Researcher: The binder covers a strip of strand and loop, bordered by helices, on bacterial ribosome-binding factor A.

The target is: MVTERILRVNQLLKKELSSILSREIVFPDNCLVSISRAEATPNLQQARIYITVFPADKKQEVIASLQRRVYNIQQQLNKRLKMRPVPRIEIRADEGELKAQRIREILDSL

The starting minibinder is: DDEDNEAILQQMRKMKNFASKFFKKAAEKLASGKLSPEERKQVIEQAIELALFIAPTMPNNIELLQ

Predicted starting complex, target first:
Amino acid sequence: MVTERILRVNQLLKKELSSILSREIVFPDNCLVSISRAEATPNLQQARIYITVFPADKKQEVIASLQRRVYNIQQQLNKRLKMRPVPRIEIRADEGELKAQRIREILDSL
Amino acid sequence: DDEDNEAILQQMRKMKNFASKFFKKAAEKLASGKLSPEERKQVIEQAIELALFIAPTMPNNIELLQ
């Protein structure tokens, strides 16, 4: 069960990290990158940040780039948030398995 | 703040421009008649994937496209 406090922290993390990525990170041409959700732990020590990428074949390249820069992203987040502790972020790919299956189902029905 | 809002709006404009160019290019490829059946299926799959990527991002994206 996710409390109202955790939900508010998740929304704050998504908002602030989206801004940081838009201002600070240059992504490869011909792809789109977005934060799909943030999931902080109940003790607020850690948060998983799920990233979606289009097209899917660029996903690993983008995730690796973000992971190489995670220390700098964390420092920017620490400066922007007043809460303490600031959750340690962990960049993860949003899997999206249901979307791929749904695309195949749509195409098969044509 | 204003810089954060402008960065978010700029990202949404980039997404809109990317999607417009992608869908235009996909339509041209499909109309060309030069794609194998598998290539045609892949182009359509990517177009649907992009549409699904864009649709749930937020009402703001829909408003900006209008």

What meets what?

Modeller: The binder's first helix runs from the target's Arg23 to Leu32 and Phe54, while its second covers Phe54 and Ile103. Every structure and verdict here is computed, with no affinity measured.

Researcher: We begin in the second helix with Leu50Val, Leu52Lys and Phe53Gln. The leucines touch the target's Phe54 and Ile103 respectively; Phe53 lies across its Leu32 to Ser34 and Thr52 to Phe54.

Modeller: This is expected to reduce affinity greatly, and no reliable pose emerges. Losing the broad aromatic contact is a plausible cause, though the changes can't be separated.

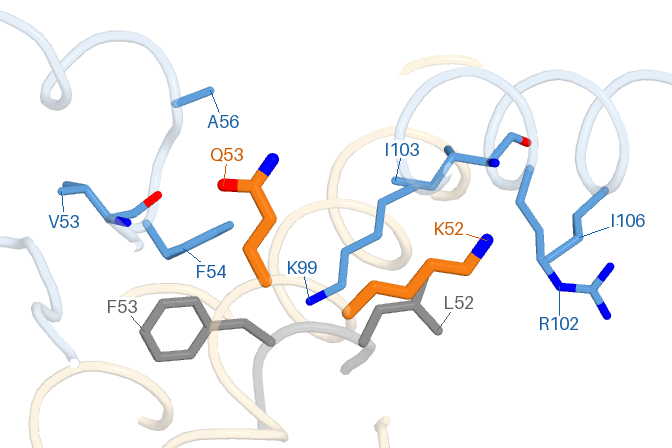
Phe53Gln and Leu52Lys, overlaid on the earlier pose near the target's Phe54 and Ile103, with old side chains gray, new ones orange and target residues blue. Here and below, any dashes link polar atoms that lie close in one sampled model; some don't hold up in repeat predictions, and the text doesn't count them.

Researcher: What about Glu3Asp, Ala7Leu and Arg40Ala? Glu3 and Ala7 meet the target's Arg23; Arg40 has no steady partner.

Modeller: Predicted affinity hardly moves. The shorter Asp3 loses the salt bridge, while Leu7 touches the target's Ser22 and Arg23, perhaps compensating.

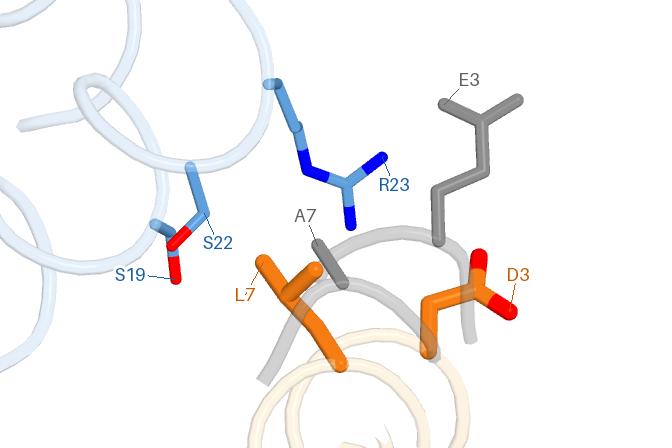
Ala7Leu and Glu3Asp beside the target's Ser19, Ser22 and Arg23.

Researcher: And Leu9Ile, at a first-helix position off the interface?

Modeller: It is about as likely to bind, by the model. Isoleucine stays clear of the target too.

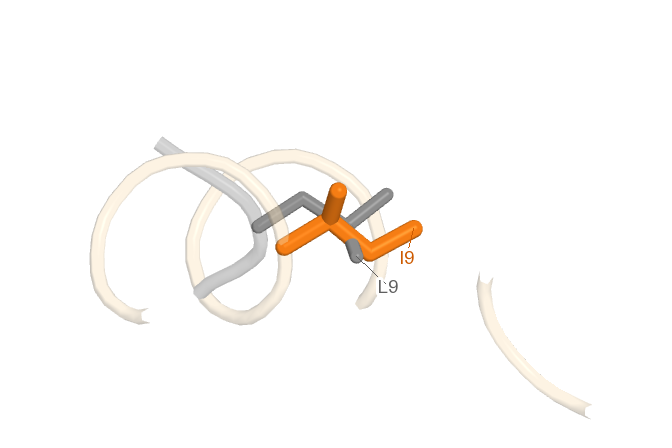
Leu9Ile, with no target residue nearby.

Researcher: Next come Ile44Val, Ile48Phe, Leu50Tyr and Leu52Trp. Ile44 grazes the target's Leu107, Ile48 rests on its Ile103, Ile106 and Leu107, and the leucines meet Phe54 and Ile103.

Modeller: The model makes binding far less likely and cannot place the binder confidently. The added rings may crowd this greasy patch.

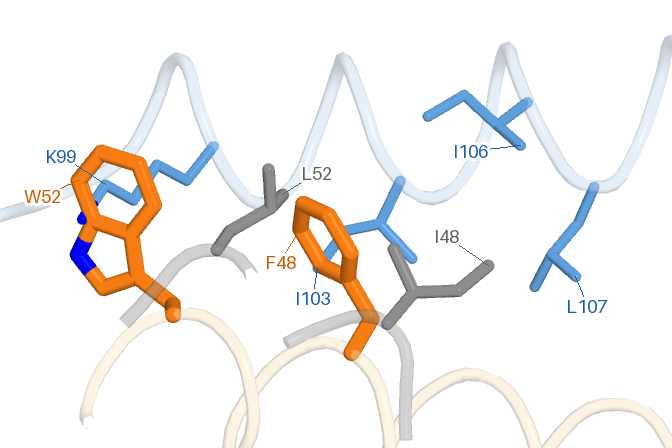
Ile48Phe and Leu52Trp, overlaid on the earlier pose near the target's Ile103, Ile106 and Leu107.

Researcher: How do Met15Trp, Ile48Asp and Phe53Leu fare? Met15 touches the target's Leu32, Ile48 its terminal helix, and Phe53 its strands.

Modeller: Expected affinity falls steeply, with no dependable pose. Burying aspartate among hydrophobic residues is probably costly, and leucine covers less than phenylalanine.

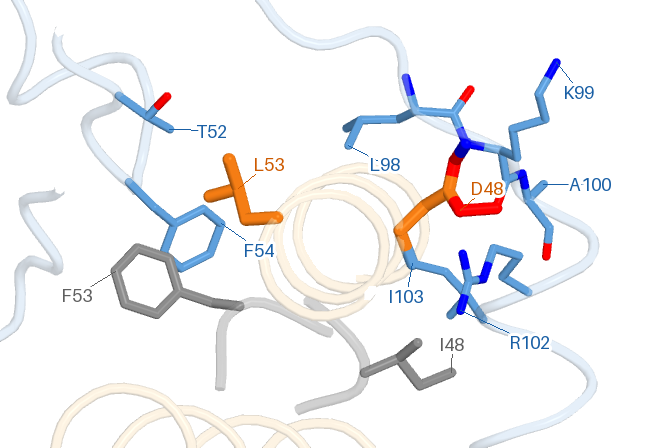
Phe53Leu and Ile48Asp near the target's Thr52, Phe54 and Ile103.

Researcher: Consider Asp4Val, Gln42Glu, Glu45Ala and Gln46Lys. Asp4 bonds to the target's Ser19, Arg23 and Arg80, and lies near its Glu16. Gln42 is free, Glu45 touches Leu107, and Gln46 grazes Phe54 and Pro55.

Modeller: Together they are expected to enhance affinity, and this becomes the incumbent. Val4 rests on the target's Lys15 and Ala7 gains its Ser19; the other new residues touch little or nothing. Relieving repulsion from Glu16 may help, but no change is isolated.

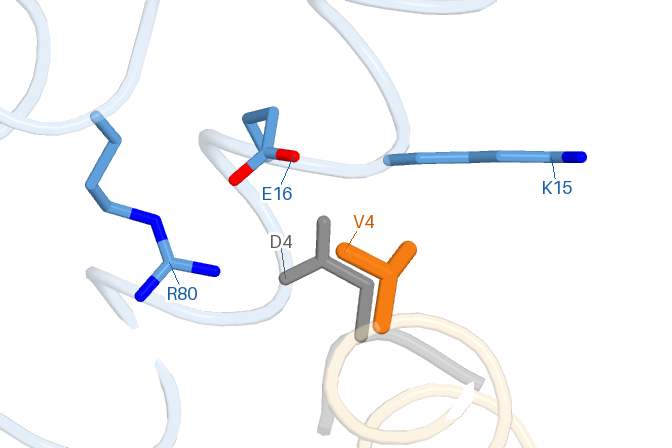
Asp4Val by the target's Lys15, Glu16 and Arg80, with the old binder overlaid on the new pose.

Researcher: Then Ile8Leu, Lys14Asn, Met15Phe and Leu50Arg? Ile8 and Leu50 lean on the target's Lys15 and Phe54, while Lys14 and Met15 brush its Ser22 and Leu32.

Modeller: By the model, binding is much less likely, and the pose is uncertain. Arginine may be a poor substitute in the nonpolar contact with Phe54.

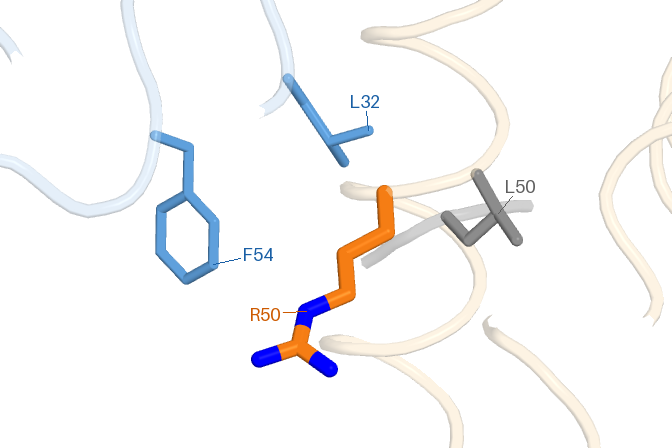
Leu50Arg near the target's Leu32 and Phe54.

Researcher: Take Gln11Leu, Ile48Lys and Glu63Tyr. Gln11 skims the target's Ser18, Val33 and Ser34, Ile48 sits against its terminal helix, and Glu63 skims its Lys14 and Lys15.

Modeller: A large loss of affinity is predicted, without a trustworthy pose. Charge at position 48 is again a suspect, and Leu11 has no side-chain hydrogen bonds to offer.

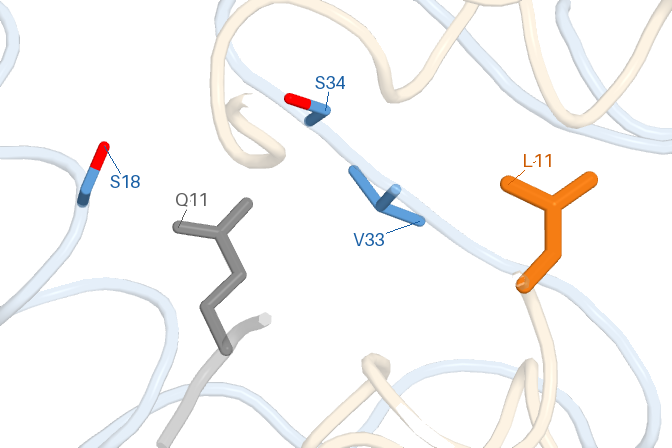
Gln11Leu, overlaid on the earlier pose by the target's Ser18, Val33 and Ser34.

Researcher: What of Glu3Leu, Ala45Asp, Leu52Met and Glu63Asp? Leu52 contacts the target's Arg102 and Ile103. The others lightly touch its Arg23 and Arg80, Ile103 and Leu107, and Lys14 and Lys15, respectively.

Modeller: These are expected to reduce affinity sharply. Asp45 pairs with the target's Arg104 and Met52 meets its Ala100 and Ile103, but the binder's Ile44 and Ile48 lose packing, which may outweigh the new salt bridge.

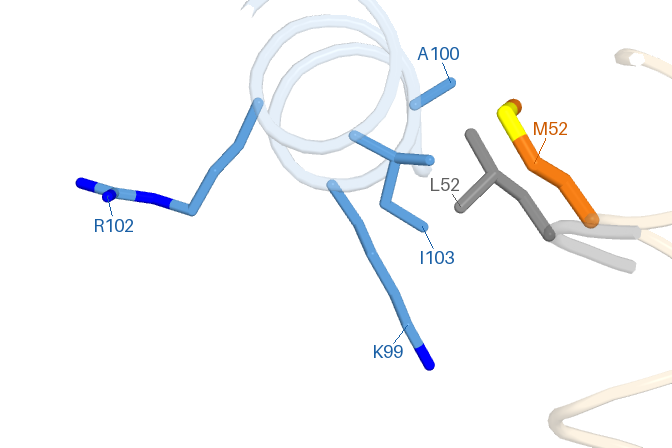
Leu52Met among the target's Lys99, Ala100, Arg102 and Ile103.

Researcher: Now Ile8Glu, Phe18Ile, Phe22Ile and Ile44Glu. The isoleucines touch the target's Lys15 and Leu107. Both rings meet its Phe54, and Phe18 also covers Asn30 to Leu32.

Modeller: That design is far less likely to bind, by the model, and finds no convincing pose. Stripping rings while adding charges probably dismantles much of the hydrophobic contact.

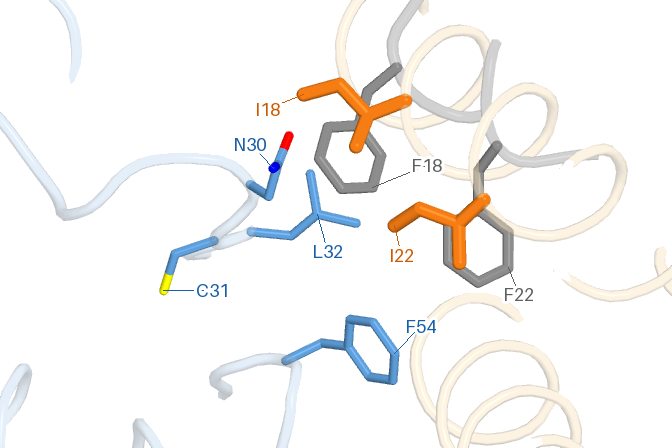
Phe18Ile and Phe22Ile near the target's Asn30, Leu32 and Phe54.

Researcher: And Phe22Tyr alone, where the ring meets the target's Phe54?

Modeller: Expected affinity is essentially unchanged, so the incumbent stays. Tyrosine keeps the contact, apparently with room for its hydroxyl.

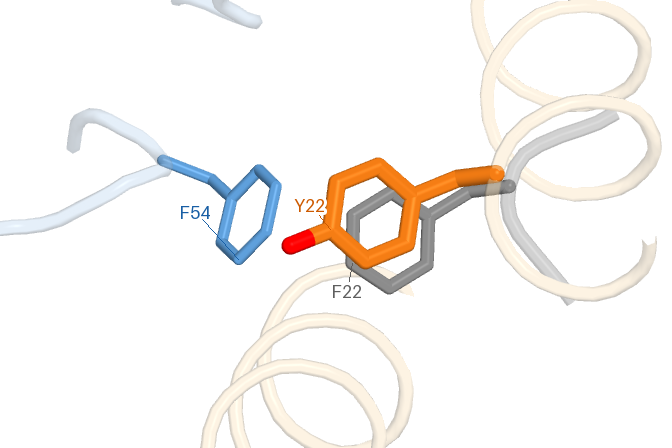
Phe22Tyr against the target's Phe54.

Researcher: This step has Lys29Ala, Leu52Glu and Thr57Ala. Only Leu52 steadily touches the target, at Arg102 and Ile103.

Modeller: The model rates it more likely to bind, making it the incumbent. Glu52 still meets Ile103, and Ala57 brushes the target's Ser34. The binder's Asp1, Asn5 and Lys14 gain the target's Arg80, Lys15 and Leu32, while Phe18, Ile44 and Ile48 shed some packing. Glutamate may suit its basic neighbours, though the credit is shared.

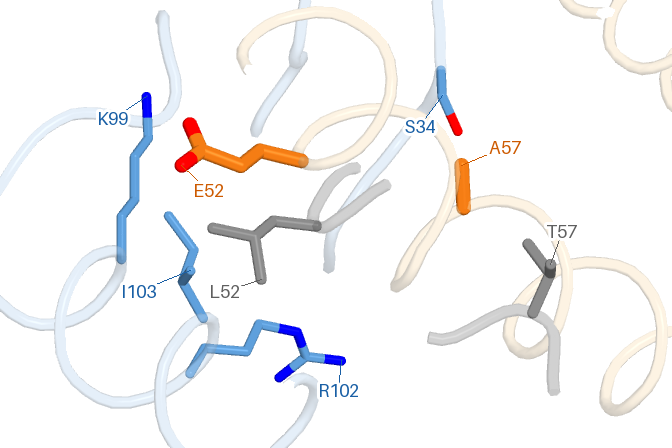
Leu52Glu and Thr57Ala with the target's Ser34, Lys99, Arg102 and Ile103.

Researcher: What does Asp1Glu do? Asp1, at the binder's tip, forms a salt bridge with the target's Arg80.

Modeller: It is expected to reduce affinity heavily, leaving no secure pose. Charge is preserved, so length may matter, but the contacts don't explain so large an effect.

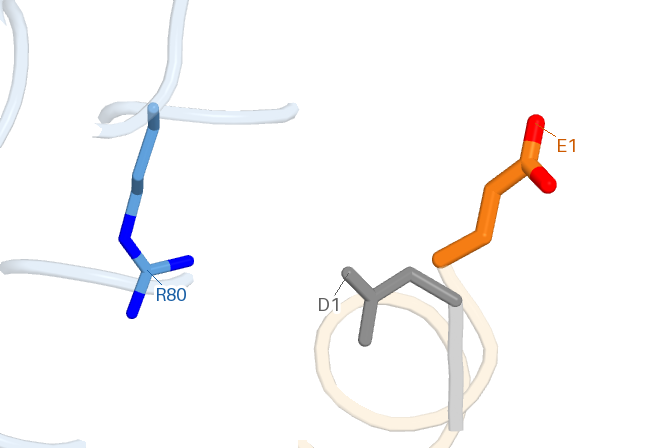
Asp1Glu beside the target's Arg80.

Researcher: And Ala47Asn, a second-helix position without a steady target partner?

Modeller: Binding becomes more likely, by the model, so the change is kept. Asn47 has no partner either. The binder's Phe18 and Ile48 regain the target's Cys31 and Ile103, while Lys46 and Asn60 lose contacts, suggesting an indirect shift in fit.

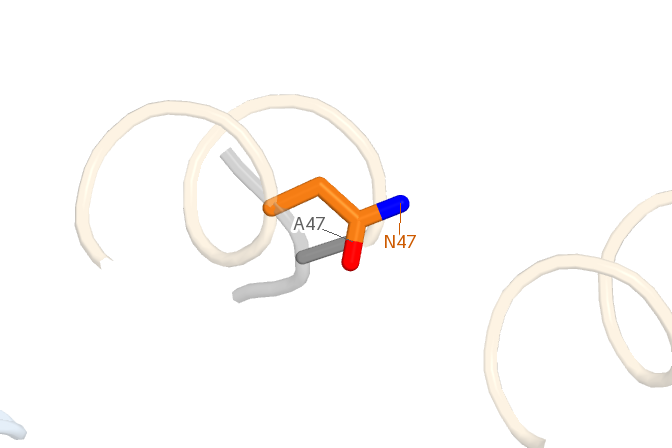
Ala47Asn, with no target residue nearby.

Researcher: How about Arg13Lys, in the first helix and also off the interface?

Modeller: Predicted affinity drops a long way. Lys13 stays clear, and Ala7 gains the target's Arg23, but the binder's Asp1, Asn5 and Lys14 lose their partners. Why such a mild swap does this is unclear.

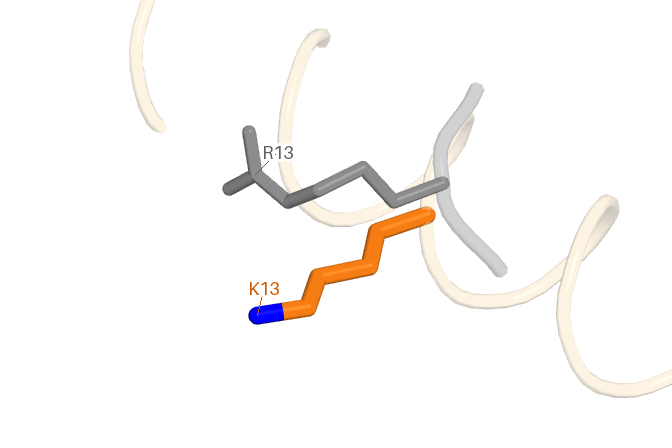
Arg13Lys, with no target residue nearby.

Researcher: Then Ile8Asp, Gln11Met, Glu52Ile and Ala57Ser? Ile8 rests on the target's Lys15, and Gln11 hydrogen-bonds to its Val33 backbone. Glu52 grazes Lys99 and Ile103, and Ala57 grazes Ser34.

Modeller: These are expected to reduce affinity greatly. Asp8 and Ser57 hold nothing, Met11 and Ile52 make only glancing contact, and the binder's Asp1, Val4 and Asn5 lose interactions. The first helix's grip seems to loosen.

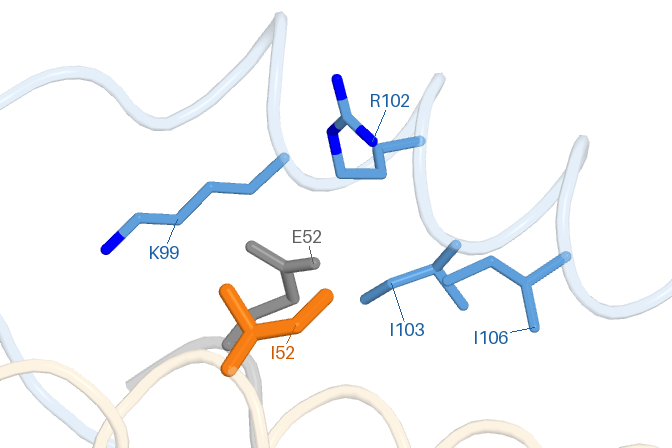
Glu52Ile near the target's Lys99, Arg102, Ile103 and Ile106.

Researcher: And Asp1Trp, replacing the partner of the target's Arg80?

Modeller: It is less likely to bind, by the model. Trp1 makes no steady contact, so the lost salt bridge may account for it.

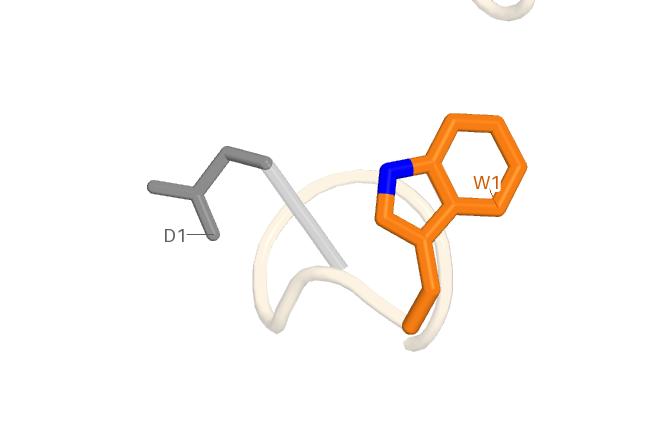
Asp1Trp, with the old binder overlaid on the new pose and no target residue nearby.

Researcher: Which design comes out best?

Modeller: The one carrying Asp4Val, Lys29Ala, Gln42Glu, Glu45Ala, Gln46Lys, Ala47Asn, Leu52Glu and Thr57Ala. It has a confidently modelled interface and is predicted to be far more likely to bind than the start.

Its sequence is: DDEVNEAILQQMRKMKNFASKFFKKAAEALASGKLSPEERKEVIAKNIELAEFIAPAMPNNIELLQ

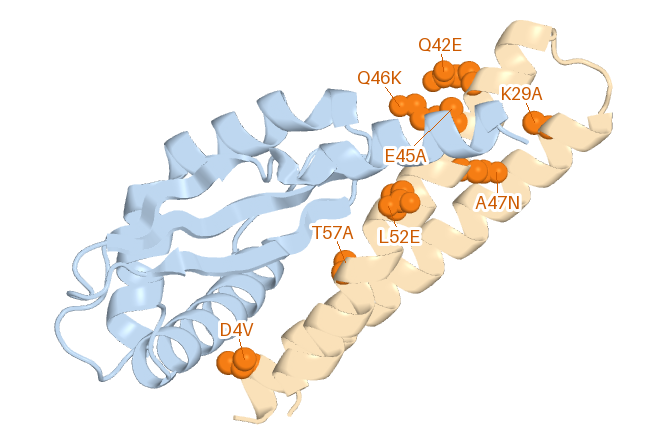
The final complex, with the target pale blue, the binder pale orange and changed side chains as orange spheres.

Researcher: So what does this target want?

Modeller: The predictions favor nonpolar cover for the target's Leu32 and Phe54: phenylalanines at binder positions 18 and 53, phenylalanine or tyrosine at 22, methionine at 15 and leucine at 50. They favor Ile48 against the target's Ile103 and Leu107, with glutamate acceptable nearby at 52. Along the first helix, they favor Val4 and Ile8 on the target's Lys15, Gln11 bonding to its Val33 backbone, and Asp1 paired with its Arg80.

They argue against charge at 48 or 50, bulkier residues in the hydrophobic patches, and giving up the aromatic rings, although that evidence comes from combined changes. Even conservative swaps at 1 and 13 are disfavored.